The starting design is an antibody Fv set against the flagellar protein FliT from a Rhodocyclaceae bacterium. Its heavy chain lies across the target's helices, while its light chain reaches a helix end and the loop that follows. All structures and binding effects described here come from computed models of the complex rather than from measurement.

Target sequence: MPGSDLLHRFEDMATVSRRMVEAAQANAWDELLSLNDDLVRQREAIAALPPTGAAQLPIPQQARIGTLIREMQGHDHRIREVVGPMRDSLRDLLARKDRSLDLDRTYGAFRQSR

Starting design, numbered sequentially along each chain: VH: QVQLVQSGAEVKKPGSSVKVSCKASGGNFGLYLISWVRQAPGQGLEWMGWIFKIFDVANYAQKFQGRVIITADESSNTAYMELNSLKSEDTAVYYCAKNKSGSGGLLDVLKGFTLGIWGQGTMVTVSS VL: DIVLTQTPLSLPVSLGDQASISCRSSQSLLYSDGNTYLHWYLQKPGQSPKLLIYKVSNRASGVPDRFSGSGSGTDFTLKISRVEAEDLGVYFCSQGTSIFGITFGAGTKLELK

Heavy-chain CDR-H1 meets target Leu32 and Asn36, CDR-H2 covers the largely nonpolar stretch from target Val83 to Leu94, and CDR-H3 reaches target Trp29, Met86 and Phe110. Light-chain CDR-L3 sits by target Leu93, Leu94 and Arg99, with CDR-L1 beside target Asp102 and Asp104.

The first trial makes light-chain I99L, where isoleucine rests against target Leu93 and Leu94. Predicted affinity rises, and the variant becomes the working design. Leucine keeps both partners, while the heavy chain gains contacts around target Trp29 and a few are lost elsewhere. Moving the side chain's branch point may let the whole Fv settle differently.

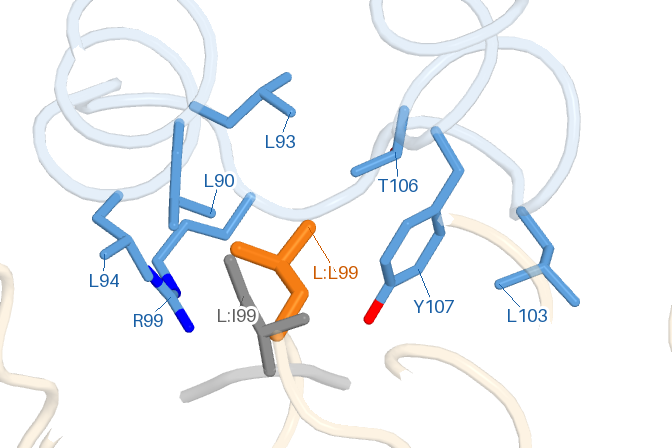
Light-chain I99L near target Leu93, Leu94 and Tyr107, with the old side chain gray, the new one orange and target residues blue. Throughout, dashed lines are the polar contacts of just the one model drawn; the description keeps to bonds found in a majority of the models.

Light-chain L99K next replaces that leucine, still lying against target Leu93 and Leu94. The variant is predicted to bind far worse and is dropped. No reliable pose emerges, plausibly because a charged amine is costly to bury between nonpolar side chains.

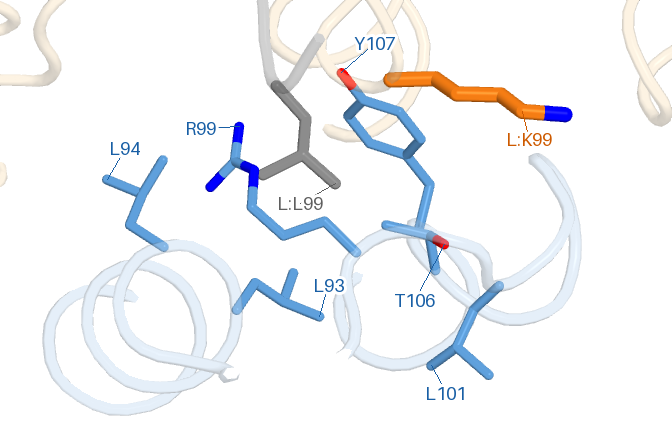
Light-chain L99K laid onto the earlier pose, near target Leu93 and Leu94.

Heavy-chain V57T is paired with light-chain F100Y. The valine contacts target Leu90 and Arg91, and the phenylalanine only grazes target Arg99. The pair underperforms badly in silico and is set aside. The model cannot place this variant with confidence. Each substitution introduces a hydroxyl that may lack a partner, but their effects cannot be separated.

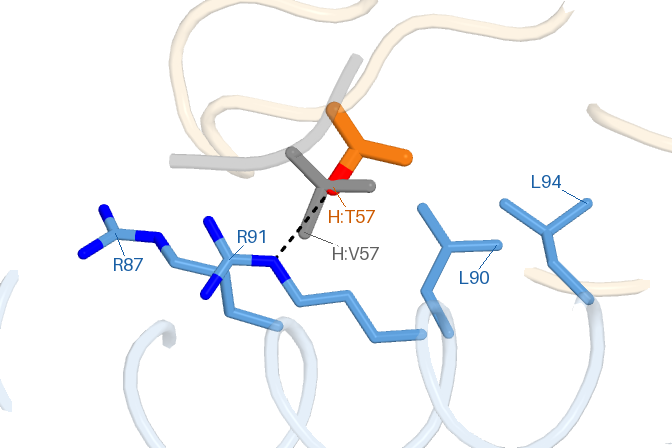
Heavy-chain V57T beside target Arg87, Leu90, Arg91 and Leu94.

Another trial combines heavy-chain F55Q with light-chain D33K. The phenylalanine nestles among target Trp29, Val83, Met86, Arg87 and Leu90, whereas the aspartate has no consistent partner. Predicted affinity falls sharply, so neither is kept. Again there is no dependable pose. Removing a ring from so hydrophobic a site is the likelier cause, although the charge reversal could contribute.

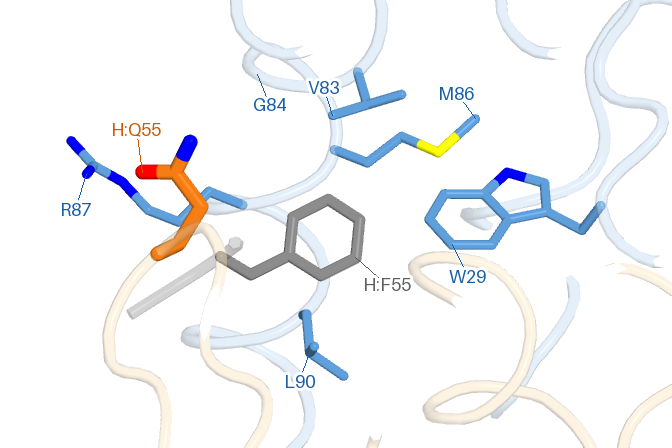
Heavy-chain F55Q laid onto the earlier pose, among target Trp29, Val83, Met86, Arg87 and Leu90.

Light-chain F100G removes the ring that brushes target Arg99. This is expected to hurt, and phenylalanine stays. Glycine remains marginally in touch with the same arginine, and the backbone of heavy-chain Ile54 gains a hydrogen bond to target Arg87. The contacts do not explain the loss, though glycine may loosen the loop.

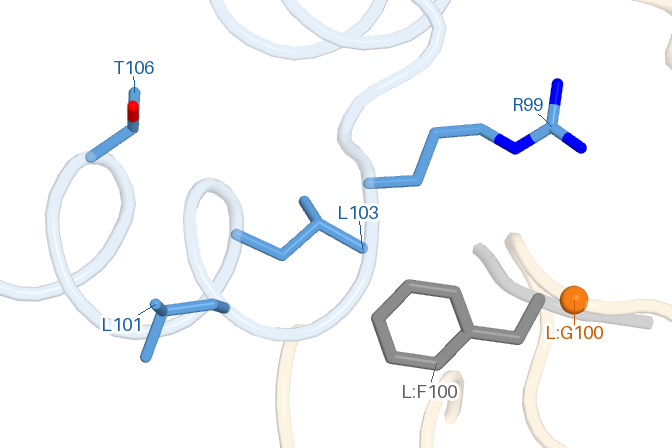
Light-chain F100G near target Arg99, Leu101 and Leu103.

Heavy-chain G26I adds a side chain where glycine skims target Val40 and Arg43. The variant underperforms in silico and is discarded. Isoleucine leans on target Val40 and Glu44, and heavy-chain Asn59 gains a hydrogen bond to target Lys97. Added contact is evidently not enough; perhaps a nonpolar group is a poor neighbour for the glutamate's charge.

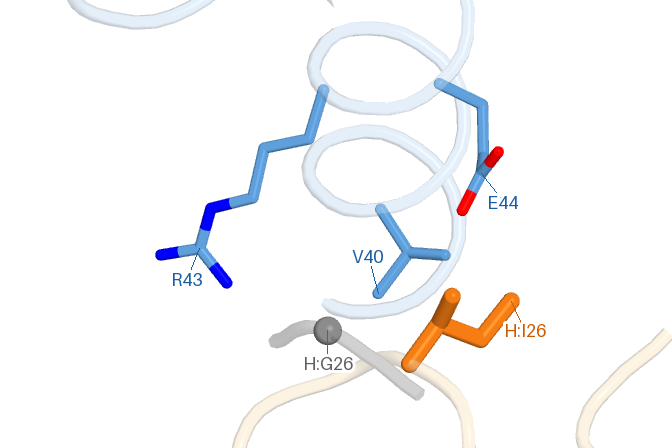
Heavy-chain G26I beside target Val40, Arg43 and Glu44.

Heavy-chain G30I and L31F are tried together. The glycine has no regular contact, and the leucine touches target Trp29, Leu32 and Asn36. The variant is predicted to bind better, and both substitutions enter the working design. Heavy-chain Phe31 gives up target Trp29 but reaches Met20 and Ile79 as well as Leu32 and Asn36. Heavy-chain Ile30 just reaches target Arg80, and heavy-chain Tyr32 gains a hydrogen bond to target Asp37. Fuller occupation of a hydrophobic pocket is a reasonable explanation, though neither substitution is tested alone.

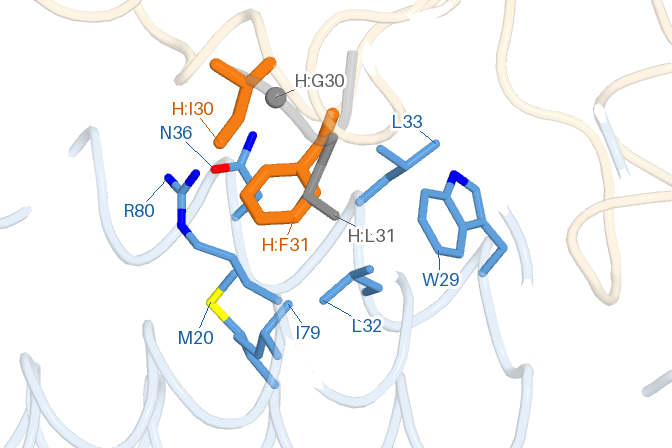
Heavy-chain L31F and G30I with target Met20, Leu32, Asn36, Ile79 and Arg80.

Heavy-chain Y32L then accompanies light-chain Y31S. The heavy-chain tyrosine lies against target Leu33 and hydrogen-bonds to Asp37, while the light-chain one covers target Leu103. Predicted affinity falls, and both tyrosines are retained. Neither replacement holds a contact, and heavy-chain Phe55 and Gly104 lose interactions too. The shorter side chains probably cannot span the gap, though which matters more is unresolved.

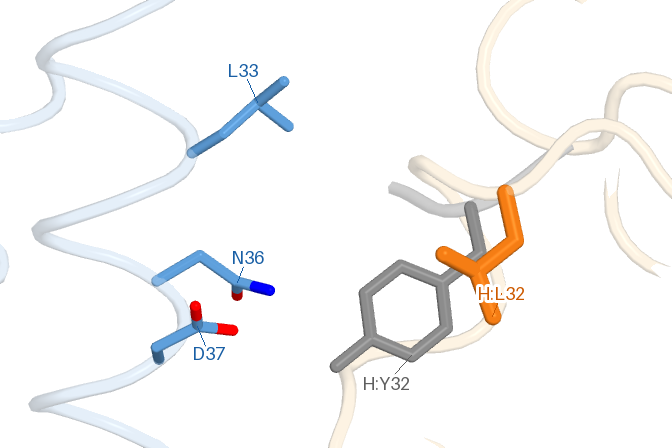
Heavy-chain Y32L near target Leu33, Asn36 and Asp37.

In CDR-H3, heavy-chain L106N and L110K come as a pair. The first leucine contacts target Trp29, Met86 and Phe110, with a backbone hydrogen bond to target Asn27; the second lightly touches target Leu90. The combination is expected to hurt and is not adopted. The pose shifts, the asparagine keeps only target Asn27, and the lysine finds no steady partner. Heavy-chain Gly104 also loses its hydrogen bonds to target Trp29 and Asp30, suggesting that nonpolar packing helps hold this loop in place.

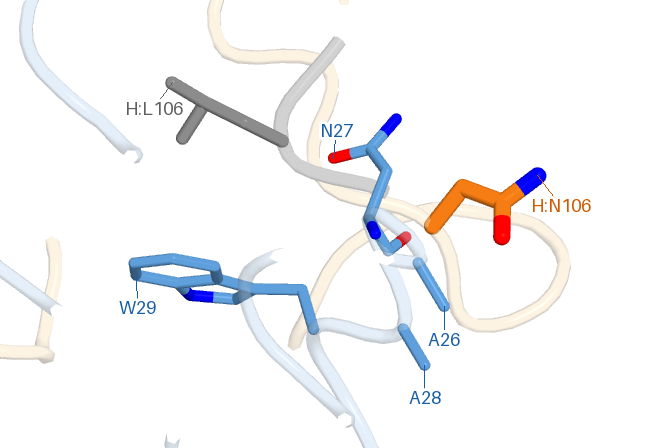
Heavy-chain L106N near target Asn27 and Trp29, with the old binder laid onto the new pose.

Heavy-chain F31Q exchanges the ring lying among target Met20, Leu32, Asn36 and Ile79 for an amide. The variant is predicted to bind far worse, so phenylalanine remains. The Fv adopts a different pose, with glutamine against target Ala55. This single substitution suggests that a hydrophobic side chain here anchors the binding mode.

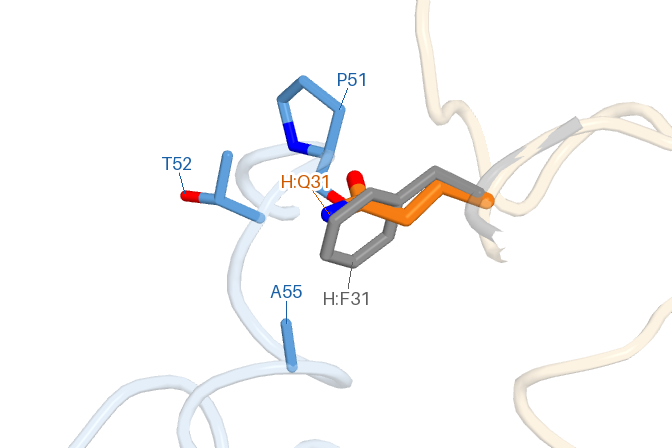
Heavy-chain F31Q near target Pro51, Thr52 and Ala55, with the old binder laid onto the new pose.

Light-chain L99E alters a leucine that now touches target Leu93 and Tyr107. It underperforms in silico and is left behind. In a shifted pose, glutamate only skirts target Lys97 and Leu101, and CDR-H3 loses contacts with target Tyr107 and Phe110. With lysine also disfavored, the site appears to prefer a nonpolar group to either charge.

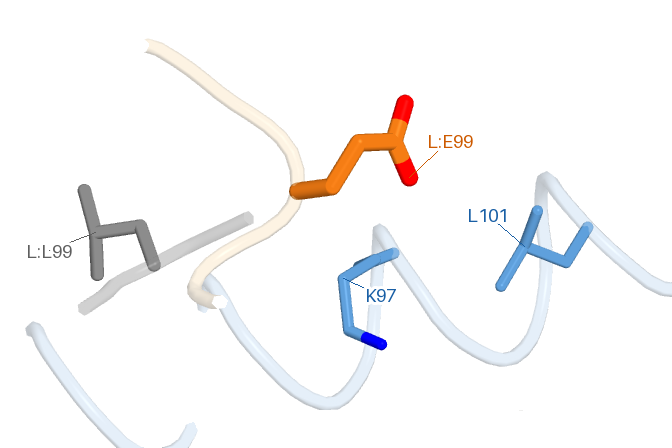
Light-chain L99E near target Lys97 and Leu101, with the old binder laid onto the new pose.

Heavy-chain G26Q and G27N replace adjacent glycines. The first now forms a backbone hydrogen bond to target Glu44, and the second glances off target Asn36, Asp37 and Val40. Predicted affinity is about the same, and the working design stands. Glutamine contacts target Val40 and hydrogen-bonds to Glu44, while asparagine stays peripheral. This edge seems to tolerate polar side chains, although lost CDR-H3 contacts may offset any benefit.

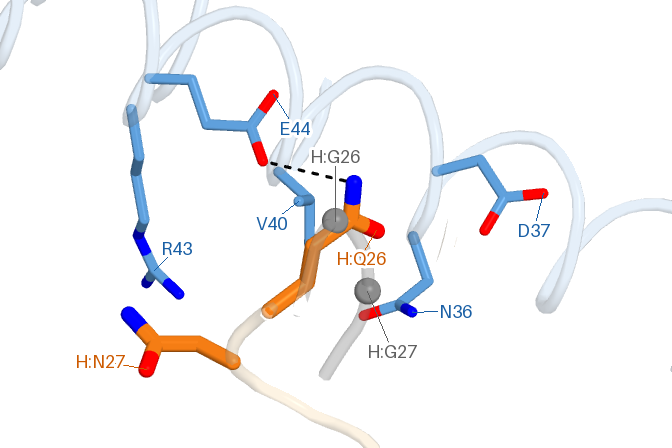
Heavy-chain G26Q and G27N along target Asn36, Asp37, Val40, Arg43 and Glu44.

Heavy-chain L107F is combined with light-chain S32A. The leucine meets target Tyr107, Phe110 and Arg111, and the serine hydrogen-bonds to target Asp104. The pair makes little difference in silico and is not carried forward. Phenylalanine retains only target Phe110, and alanine rests against target Asp104 without the hydrogen bond. Neither old side chain appears essential, unless opposing effects cancel.

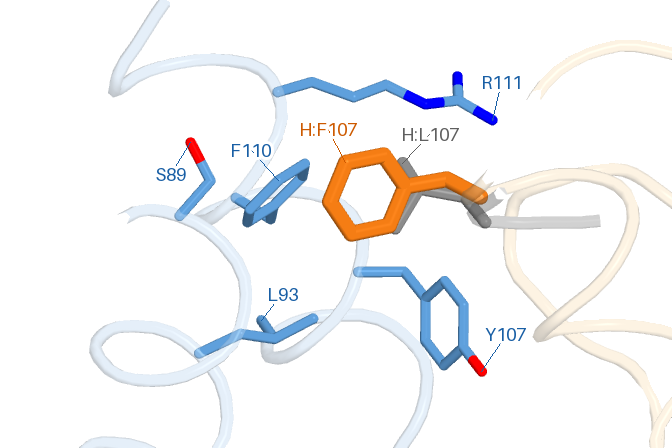
Heavy-chain L107F beside target Tyr107, Phe110 and Arg111.

Heavy-chain S103N and L107A follow. The serine sits at the margin of target Asp30, and the leucine still meets target Tyr107, Phe110 and Arg111. This variant outperforms the working design in silico and replaces it. Asparagine remains marginal, whereas alanine touches target Phe110 and Arg111 and forms a backbone-to-backbone hydrogen bond with Phe110. New hydrogen bonds also link heavy-chain Gly105 to target Gln112, and light-chain Ser32 to the backbone of target Leu101 and Leu103. The smaller side chain may let the backbones approach, but the credit belongs to the pair.

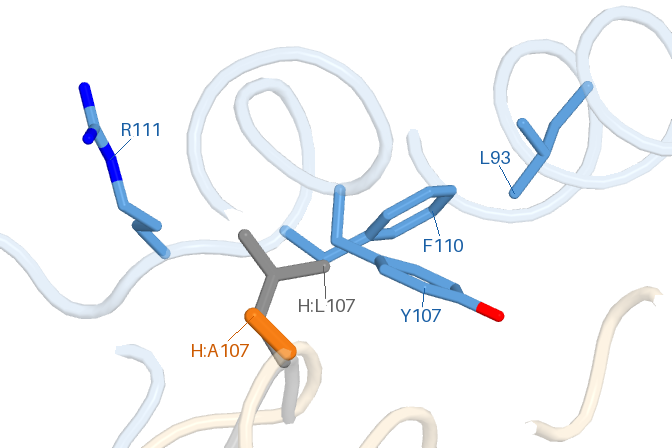
Heavy-chain L107A beside target Tyr107, Phe110 and Arg111.

Light-chain D33S removes a negative charge lying close to target Asp104. Predicted binding is essentially unchanged, and aspartate stays. Serine makes only slight contact with target Asp104, while heavy-chain Gly104 and Gly105 lose backbone hydrogen bonds. Any relief of repulsion may be small or cancelled by those losses.

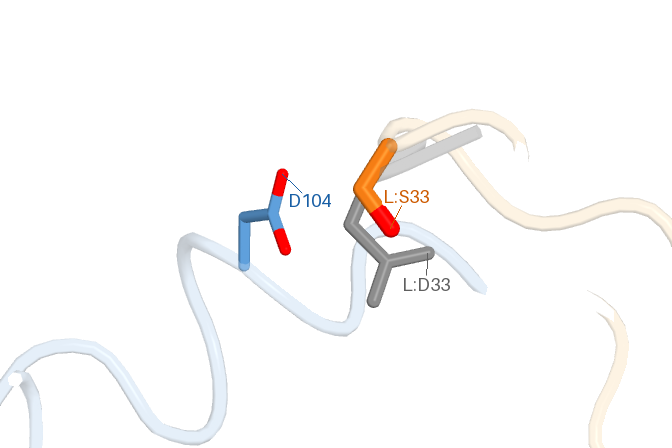
Light-chain D33S next to target Asp104.

The best design overall carries light-chain I99L and heavy-chain G30I, L31F, S103N and L107A. It is predicted to bind far better than the starting design, and its modelled interface is moderately confident.

Final design: VH: QVQLVQSGAEVKKPGSSVKVSCKASGGNFIFYLISWVRQAPGQGLEWMGWIFKIFDVANYAQKFQGRVIITADESSNTAYMELNSLKSEDTAVYYCAKNKSGNGGLADVLKGFTLGIWGQGTMVTVSS VL: DIVLTQTPLSLPVSLGDQASISCRSSQSLLYSDGNTYLHWYLQKPGQSPKLLIYKVSNRASGVPDRFSGSGSGTDFTLKISRVEAEDLGVYFCSQGTSLFGITFGAGTKLELK

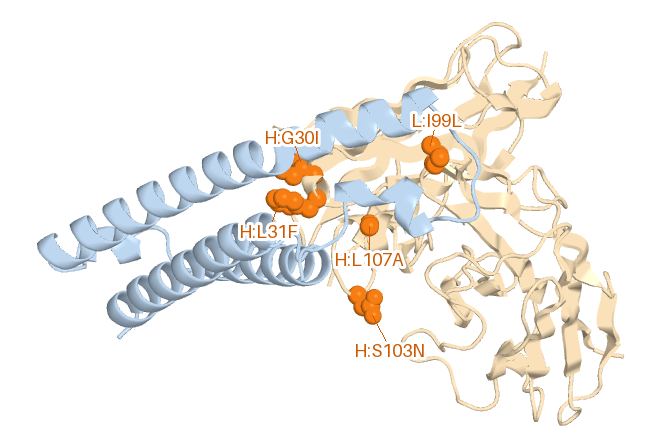
The whole final complex, with the target pale blue, the binder pale orange and side chains that differ from the start as orange spheres.

The predictions favor a binder that covers FliT's hydrophobic patches with well-fitted nonpolar side chains. The clearest cases are phenylalanine at heavy-chain 31, among target Met20, Leu32 and Ile79, and leucine at light-chain 99, against target Leu93 and Leu94. Paired substitutions less directly support heavy-chain Phe55 and Leu106 around target Trp29 and Met86, and tyrosines at heavy-chain 32 and light-chain 31, facing target Asp37 and Leu103 respectively. Light-chain 100 is best left as phenylalanine, and alanine at heavy-chain 107, together with asparagine at 103, suits a close backbone approach to target Phe110.

The main thing the models disfavor is a polar or charged group in those hydrophobic sites. At the rim, neither adding isoleucine at heavy-chain 26 nor removing the charge at light-chain 33 improves predicted binding.